# Side-chain swaps in a minibinder for a putative 2-5 RNA ligase from Deinococcus

Target sequence: MSQTSVLLWLPELDRWIGHWRQTLPAARRGVAPHVSLLFPWVSPEPAPEHLARLEACLRGTRPVSLSFSHLGRFPGLLWLAPEPAAEIRALMRTIARAFPETPPYSGKHPDPEPHLTVARGGEDELDVIAGQLQALLPELAAVRYLVDRVTVAQKDADNRWRVAHEVPLQGG

Starting binder: MTKREEVDELFRYLLEQYGNDGDYDDARKYFKNILNSFGLDYDNVDGITDSELRYLLYYIFIF

Structure prediction before any mutation:
């Protein structure tokens, strides 16, 4: 599979959710809390022209102010919904249009739901975690996260993910 | 490729995320949760729709 991802990197969320995330395969492989913008991206690593194209498509994009005030579920998966979702979807579409050779999820899911994964497990187990996280939401929702860059994460030979590149969002 | 073969291939992709040192029981549990959400189980996937296969792929590759 592709060894790169384009995402919003939010390691500061580990203060709230890090203890639930520790069993996620991606978290064990070094991936901080994040919102995916395009995955899989180029393989095995970006060439200079890929990075230049990413920078060009993001030219004029303003930093995104995010908050998290509600939960979402997929089967076996509990996530925080980033808000406003419309800005994130617009960003996802901008990047996807710049990289038609790497459509989202190999073209199988072209308009994925923006999300930040908290936990994976059985539904009863996730119900418990959701109740605990729901109790934290009033406090968590009061925090805003200014995301002023897009991150390229890359999986290395040791099967671990690292921040490889960052593209500042300067826009306006 | 048959529906059986497509589902088997997707399970192998999920196992790759866990690596050689991963908890394969956890991977199996997660995969079963997804299939159960479609009203299916691993041994009975003949009724899986193309839409459900696309969602199965999405859920196992969610990053």
């Amino acid at each position: 599979m592709s060894q790169t991802s384009v995402l919003l990197w939010l390691p500061e969320l580990d203060r709230w959710i890090g203890h639930w995330r520790q069993t996620l395969p991606a978290a064990r492989r070094g991936v901080a809390p994040h919102v995916s913008l395009l995955f899989p991206w180029v393989s095995p690593e970006p060439a200079p022209e890929h990075l230049a194209r990413l920078e060009a498509c993001l030219r004029g994009t303003r930093p995104v102010s995010l908050s998290f005030s509600h939960l979402g579920r997929f089967p076996g998966l509990l996530w925080l919904a980033p808000e406003p979702a419309a800005e994130i979807r617009a960003l996802m579409r901008t990047i996807a249009r710049a990289f038609p050779e790497t459509p989202p999820y190999s073209g199988k899911h072209p308009d994925p739901e923006p999300h930040l994964t908290v936990a994976r497990g059985g539904e009863d187990e996730l119900d418990v975690i959701a109740g605990q996280l729901q109790a934290l939401l009033p406090e968590l929702a009061a925090v805003r996260y200014l995301v002023d860059r897009v991150t390229v994460a890359q999986k290395d030979a040791d099967n671990r993910w690292r921040v490889a590149h960052e593209v500042p969002l300067q826009g306006g | 490729m048959t529906k059986r073969e497509e589902v088997d291939e997707l399970f192998r992709y999920l196992l790759e995320q866990y690596g050689n040192d991963g908890d394969y029981d956890d991977a199996r549990k997660y995969f079963k949760n997804i299939l159960n959400s479609f009203g299916l189980d691993y041994d009975n996937v003949d009724g899986i729709t193309d839409s459900e296969l696309r969602y199965l792929l999405y859920y196992i590759f969610i990053f």

Nothing here is measured in the laboratory: all structures and binding effects are computational predictions.

## L57E, Y59F, I62V and F63L

The predicted effect of L57E, Y59F, I62V and F63L is strongly negative. In the parent, here the starting design, Phe63 fills a pocket lined by the target's Ser5, Leu7, Val31, His34, Phe39 and Trp161. Binder Tyr59 and Ile62 share target Phe74, while binder Leu57 rests against target Tyr105 and Lys108. The variant has no reliable placement, so the loss cannot be traced to one swap.

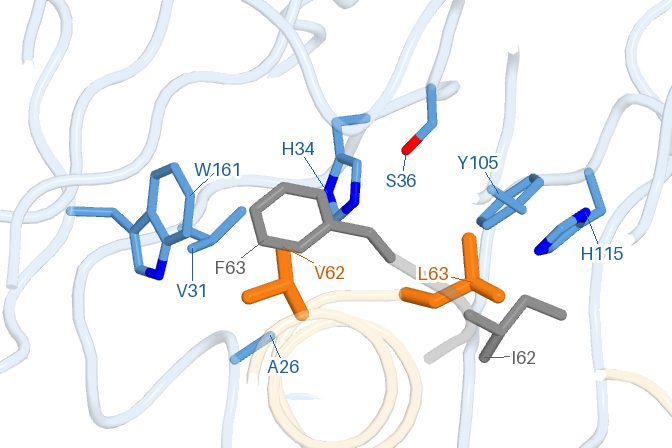
F63L and I62V beside target Val31, His34, His115 and Trp161, with old side chains gray, new ones orange and target residues blue. Here and below, any dashes link polar atoms that lie close in one sampled model; the text counts only contacts that most of the models share.

## Y30E, I34W, Y58V and Y59L

Combining Y30E, I34W, Y58V and Y59L has a large negative predicted effect. The parent's Tyr58 lies among target Phe74, Tyr105, His109 and Pro112, with its Tyr59 alongside and its Tyr30 against target Gly76, Leu77 and Arg120. Removing these rings, while enlarging binder residue 34 near target Pro75, plausibly spoils the fit. No convincing complex emerges.

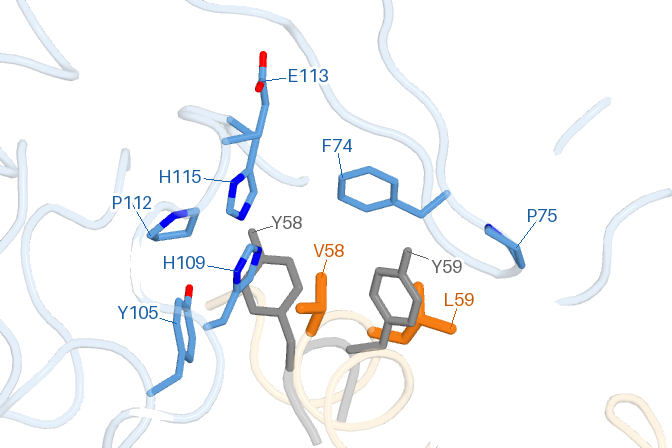
Y58V and Y59L with target Phe74, Pro75, Tyr105, His109 and Pro112.

## R54Q, Y59N, F61V and F63V

With R54Q, Y59N, F61V and F63V, the predicted effect is sharply negative. Every side chain shrinks, including binder Arg54 beside target Lys108 and binder Phe61 beside target Met1 and Tyr105. Too little nonpolar surface may remain, although the variant's position is too uncertain to check.

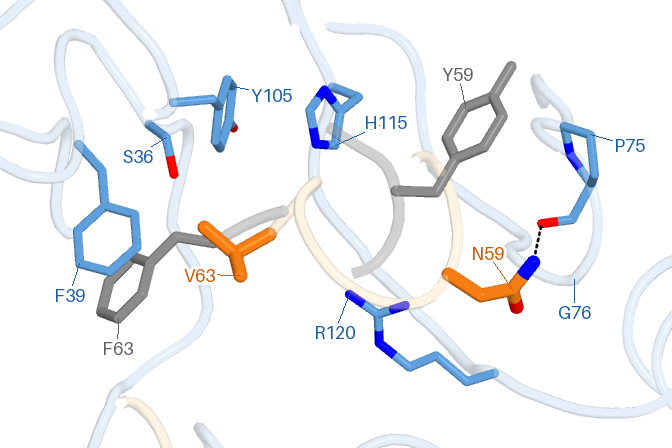
F63V and Y59N with target Ser36, Phe39, Pro75 and Arg120.

## Y18W, R54K, I62R and F63M

Y18W, R54K, I62R and F63M give a strongly negative predicted effect. Tryptophan lacks the hydroxyl of binder Tyr18, which hydrogen-bonds to target Arg120. Arginine brings charge where binder Ile62 meets target Phe74, Leu77 and His115. Either could be costly, but the model finds no dependable binding arrangement.

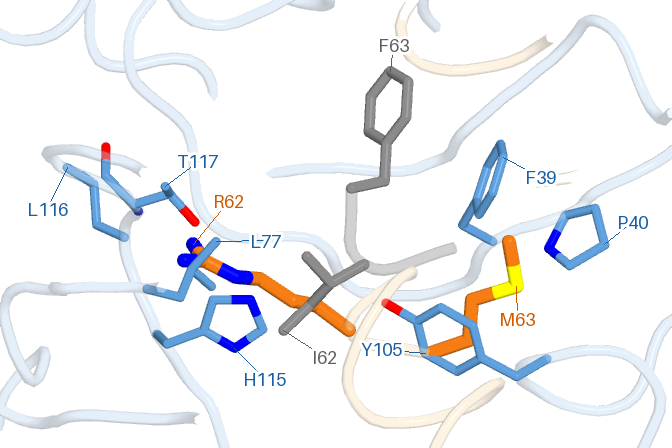
F63M and I62R, laid onto the parent's pose, with target Phe39, Leu77, Tyr105 and His115.

## Y18D

For Y18D alone, the predicted effect is negative. Binder Asp18 keeps a backbone hydrogen bond to target Arg29 and adds a salt bridge to it, but gives up the tyrosine's contact with target Pro25 and bond to Arg120. Binder Tyr30 also leaves target Leu77. An exposed charge pair apparently fails to repay the loss of a ring that both covers surface and hydrogen-bonds.

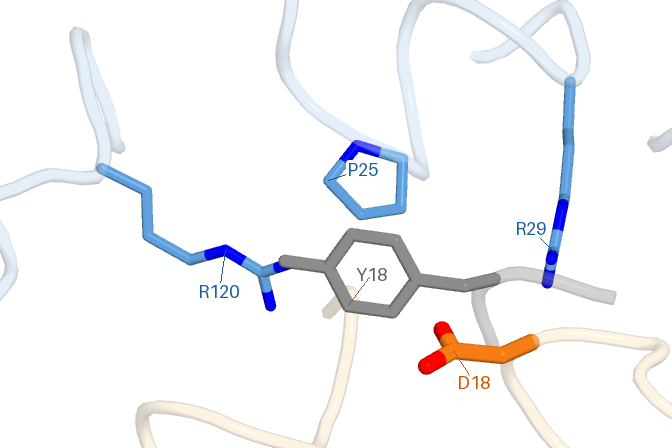
Y18D with target Pro25, Arg29 and Arg120.

## Y55D

The single swap Y55D has a negative predicted effect. Binder Tyr55 lies against target His109, which the shorter aspartate only grazes. Salt bridges to target Arg28 and Arg29 form elsewhere as other contacts break. In this parent, the ring's contact seems worth more than that rearrangement.

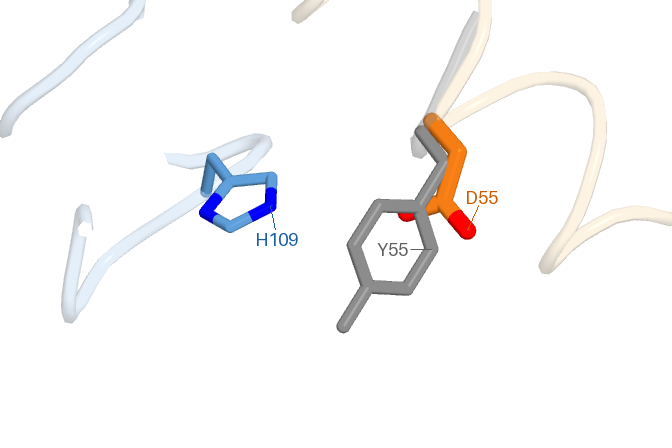
Y55D with target His109.

## Y18E, Y30E, R54I and F63P

Together, Y18E, Y30E, R54I and F63P produce a negative predicted effect. The binder shifts, and its Ile54 meets target His109, but neither new glutamate finds a firm partner. Binder Pro63 merely brushes target His34 and Ser36, without phenylalanine's backbone hydrogen bonds to them. The vacated pocket and lost tyrosine contacts are all plausible costs.

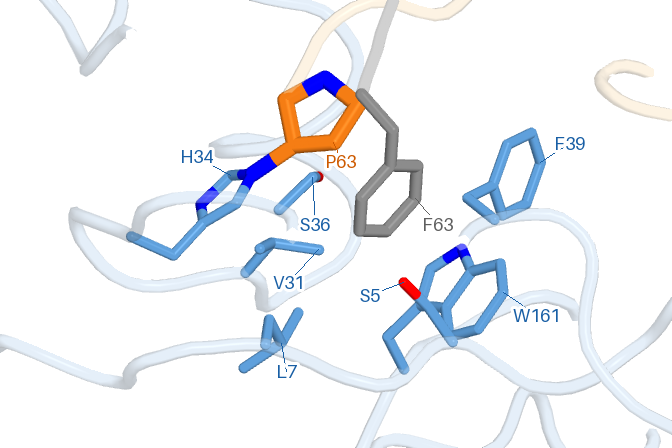
F63P with target Val31, His34, Ser36, Phe39 and Trp161.

## F63L

On its own, F63L has a positive predicted effect, and this variant becomes the parent. Binder Leu63 keeps target Phe39 and Trp161, releases the rest of the pocket, and moves its backbone hydrogen bonding from target His34 and Ser36 to Thr117. Binder Tyr13 and Gln17 gain bonds to target Gln3 and Asn159, and binder Phe61 reaches target Pro40. The smaller hydrophobe may let the whole binder settle better. Its presence in the first variant shows how companion swaps can mask a useful one.

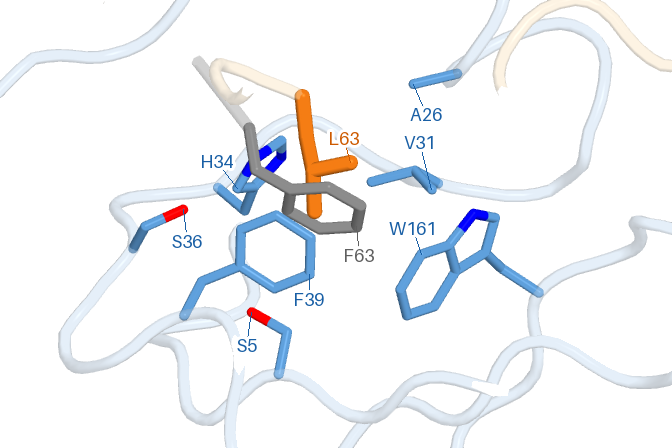
F63L with target Val31, His34, Ser36, Phe39 and Trp161.

## E16D, Y30F, R54Q and Y59F

The predicted effect of E16D, Y30F, R54Q and Y59F is heavily negative. The parent's Tyr30 touches target Gly76 and Arg120, and its Tyr59 touches target Phe74 and Pro75. Both rings survive without their hydroxyls, yet the variant cannot be placed with confidence. The contacts do not explain so large a loss, though every variant replacing binder Tyr59 so far shares this fate.

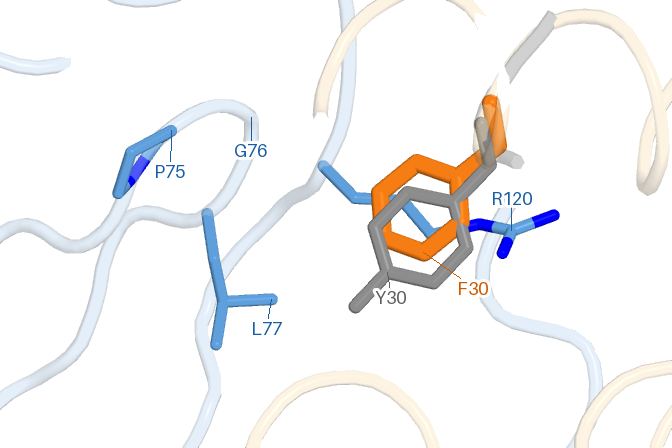
Y30F with target Pro75, Gly76, Leu77 and Arg120.

## S51K and F61Y

Pairing S51K with F61Y gives a positive predicted effect, and both swaps are carried forward. Binder residue 51 makes no lasting target contact before or after. Binder Tyr61 sits where phenylalanine does, against target Phe39, Pro40 and Tyr105. Its hydroxyl could suit the polar edge of this patch, but no new bond appears here, leaving the gain unexplained.

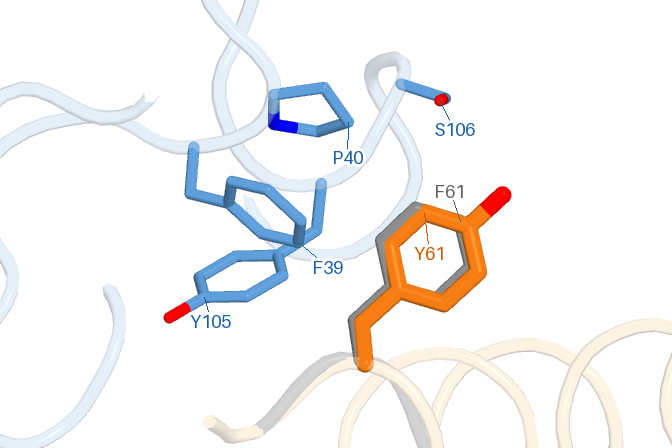
F61Y with target Phe39, Pro40, Tyr105 and Ser106.

## N20D, N33S, R54K and L63F

N20D, N33S, R54K and L63F have a negative predicted effect. Binder Phe63 again reaches target Ser5, Val31 and His34, and binder Ser33 bonds to the backbone of target Gly121 and Glu123. The swaps at 20 and 54 change little locally, but the binder loses hydrogen bonds to target Asn159 and Arg120. The result fits the earlier preference for leucine at 63 without isolating it.

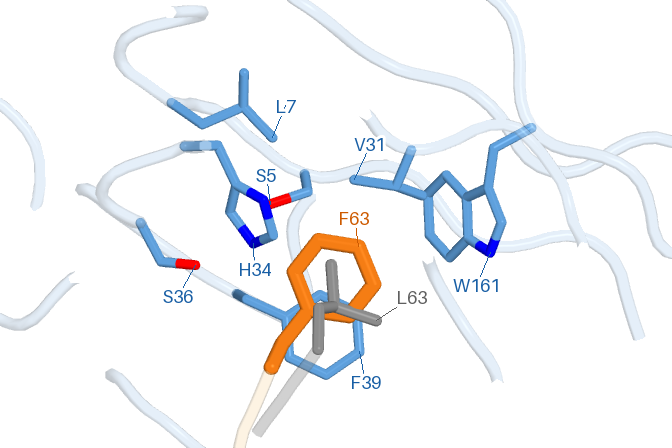
L63F with target Ser5, Val31, His34, Phe39 and Trp161.

## E9D, Q17N, Y55D and L57V

With E9D, Q17N, Y55D and L57V, the predicted effect is positive, making this the new parent. The binder shifts: its Asp55 leaves target His109 for Pro75, joined by its Phe38, while its Arg54 and Val57 take up His109. Binder Asn17 hydrogen-bonds to target Gln3, and binder Asp9 has no steady partner. Y55D, unfavorable alone, may be tolerated because neighbors now cover the histidine.

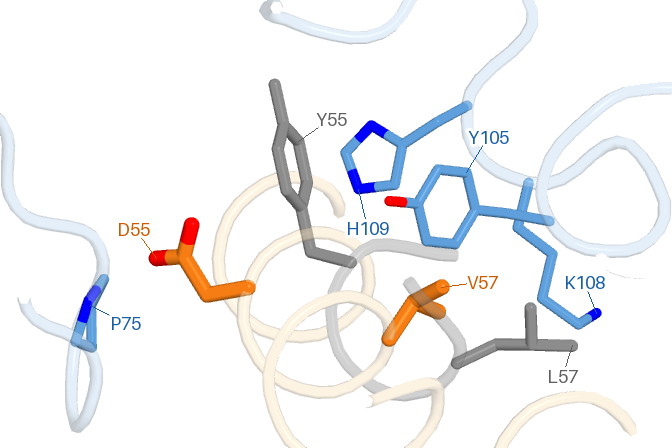
L57V and Y55D with target Pro75, Tyr105, Lys108 and His109.

## D9Q, Y13Q, R54S and Y61E

D9Q, Y13Q, R54S and Y61E bring a large negative predicted effect. The parent's Tyr61 now hydrogen-bonds to target Ser106; glutamate loses that bond and target Pro40, and sets a charge against target Phe39. As the binder moves, its Ser54 and Val57 lose target His109, and its Gln13 misses target Gln3. The changes at 54 and 61 are the likelier causes, though neither is tested alone.

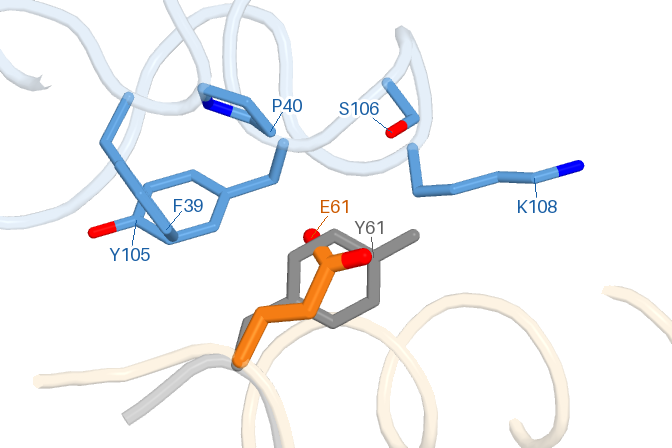
Y61E with target Phe39, Pro40, Tyr105 and Ser106.

## L53F and I62D

The predicted effect of L53F with I62D is essentially neutral, so the parent stands. Binder Asp62 turns isoleucine's nonpolar contact with target Arg120 into a salt bridge, also touching target Pro25 and bonding to the backbone of Ala26. Binder Phe53, Asp9 and Leu10 newly engage target Lys108. Weakened contact with target His109 may cancel these gains.

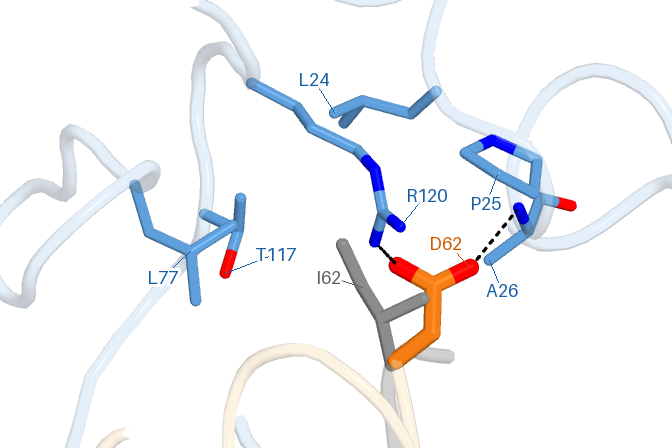
I62D with target Pro25, Ala26 and Arg120.

## D9Y, N17W, V57Q and L63F

For D9Y, N17W, V57Q and L63F, the predicted effect is strongly negative. Binder Trp17 trades asparagine's bond to target Gln3 for contact with target Pro25, Ala26 and Trp161. Binder Phe63 refills its pocket, while binder Tyr9 finds no partner. However, binder Gln57 loses target Tyr105 and His109, and binder Tyr59 leaves target Arg120. The added bulk may pull helix 3 from its preferred seat.

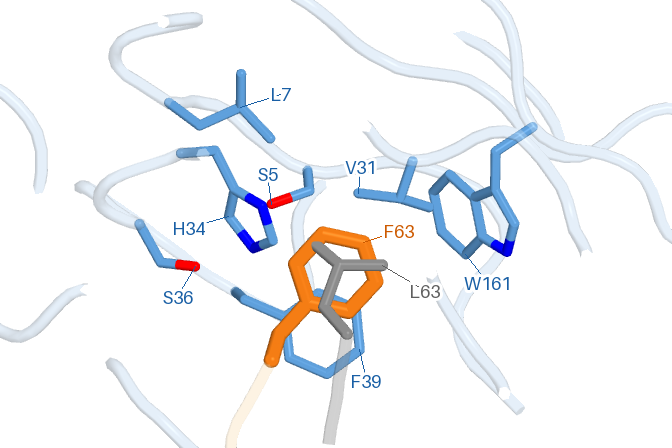
L63F with target Leu7, Val31, His34, Phe39 and Trp161.

## Y13Q, Y24E, Y30E and I62D

Y13Q, Y24E, Y30E and I62D yield a positive predicted effect, and all are kept. Binder Glu30 forms a salt bridge with target Arg120, which the tyrosine only skims in this parent. Binder Asp62 makes just light contact with target Pro25, Ala26 and Phe39. Binder Gln13 preserves the bond to target Gln3, and binder Glu24 stays clear of the target. Binder Asp9 and Glu16 also pair with target Lys108 and Lys155. Charge complementarity is a reasonable explanation, but it seems to depend on context, since Y13Q and Y30E also occur in poorer variants.

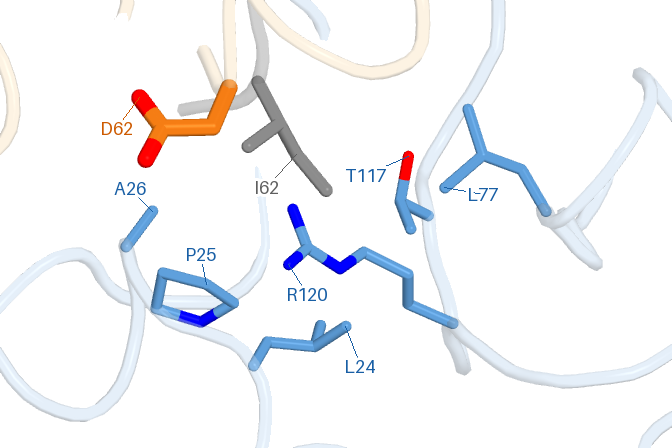
I62D with target Pro25, Ala26, Leu77 and Arg120.

## What the target asks of a binder

This last variant is the best overall, predicted to bind far better than the start, with a confidently modelled interface.

Final binder: MTKREEVDDLFRQLLENYGNDGDEDDARKEFKNILNSFGLDYDNVDGITDKELRDLVYYIYDL

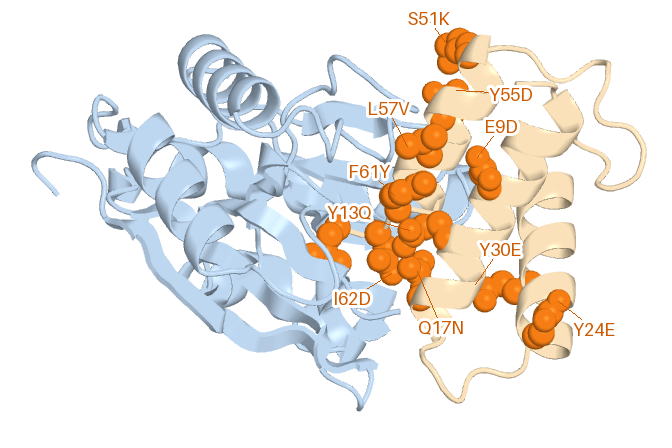
The whole final complex, with the target pale blue, the binder pale orange and side chains differing from the start as orange spheres.

The predictions favor an interface carried by the binder's third helix and tail. Binder Tyr58 lies among target Phe74, His109, Pro112 and His115, hydrogen-bonding to His109 and the backbone of Glu113. Binder Tyr59 covers target Gly76, Leu77 and Arg120. Position 61 suits a ring against target Phe39, Pro40 and Tyr105, with a hydroxyl for Ser106. Position 63 prefers leucine to phenylalanine beside target Val31, Phe39 and Trp161, the only gain isolated by a single swap. Binder Arg54 and a compact hydrophobe at 57 cover the target's Tyr105, Lys108 and His109.

Around this core, the models favor acids at binder positions 9, 16 and 30, facing target Lys108, Lys155 and Arg120, and hydrogen-bonding residues at 13 and 17 near target Gln3 and Asn159.

They disfavor aspartate at binder position 18, and aspartate at 55 unless neighbors cover target His109. Every variant replacing binder Arg54, Tyr58 or Tyr59, or removing the ring at 61, also fares worse, although always alongside other swaps. Added bulk or an extra salt bridge does not reliably improve predicted binding when contacts elsewhere are lost.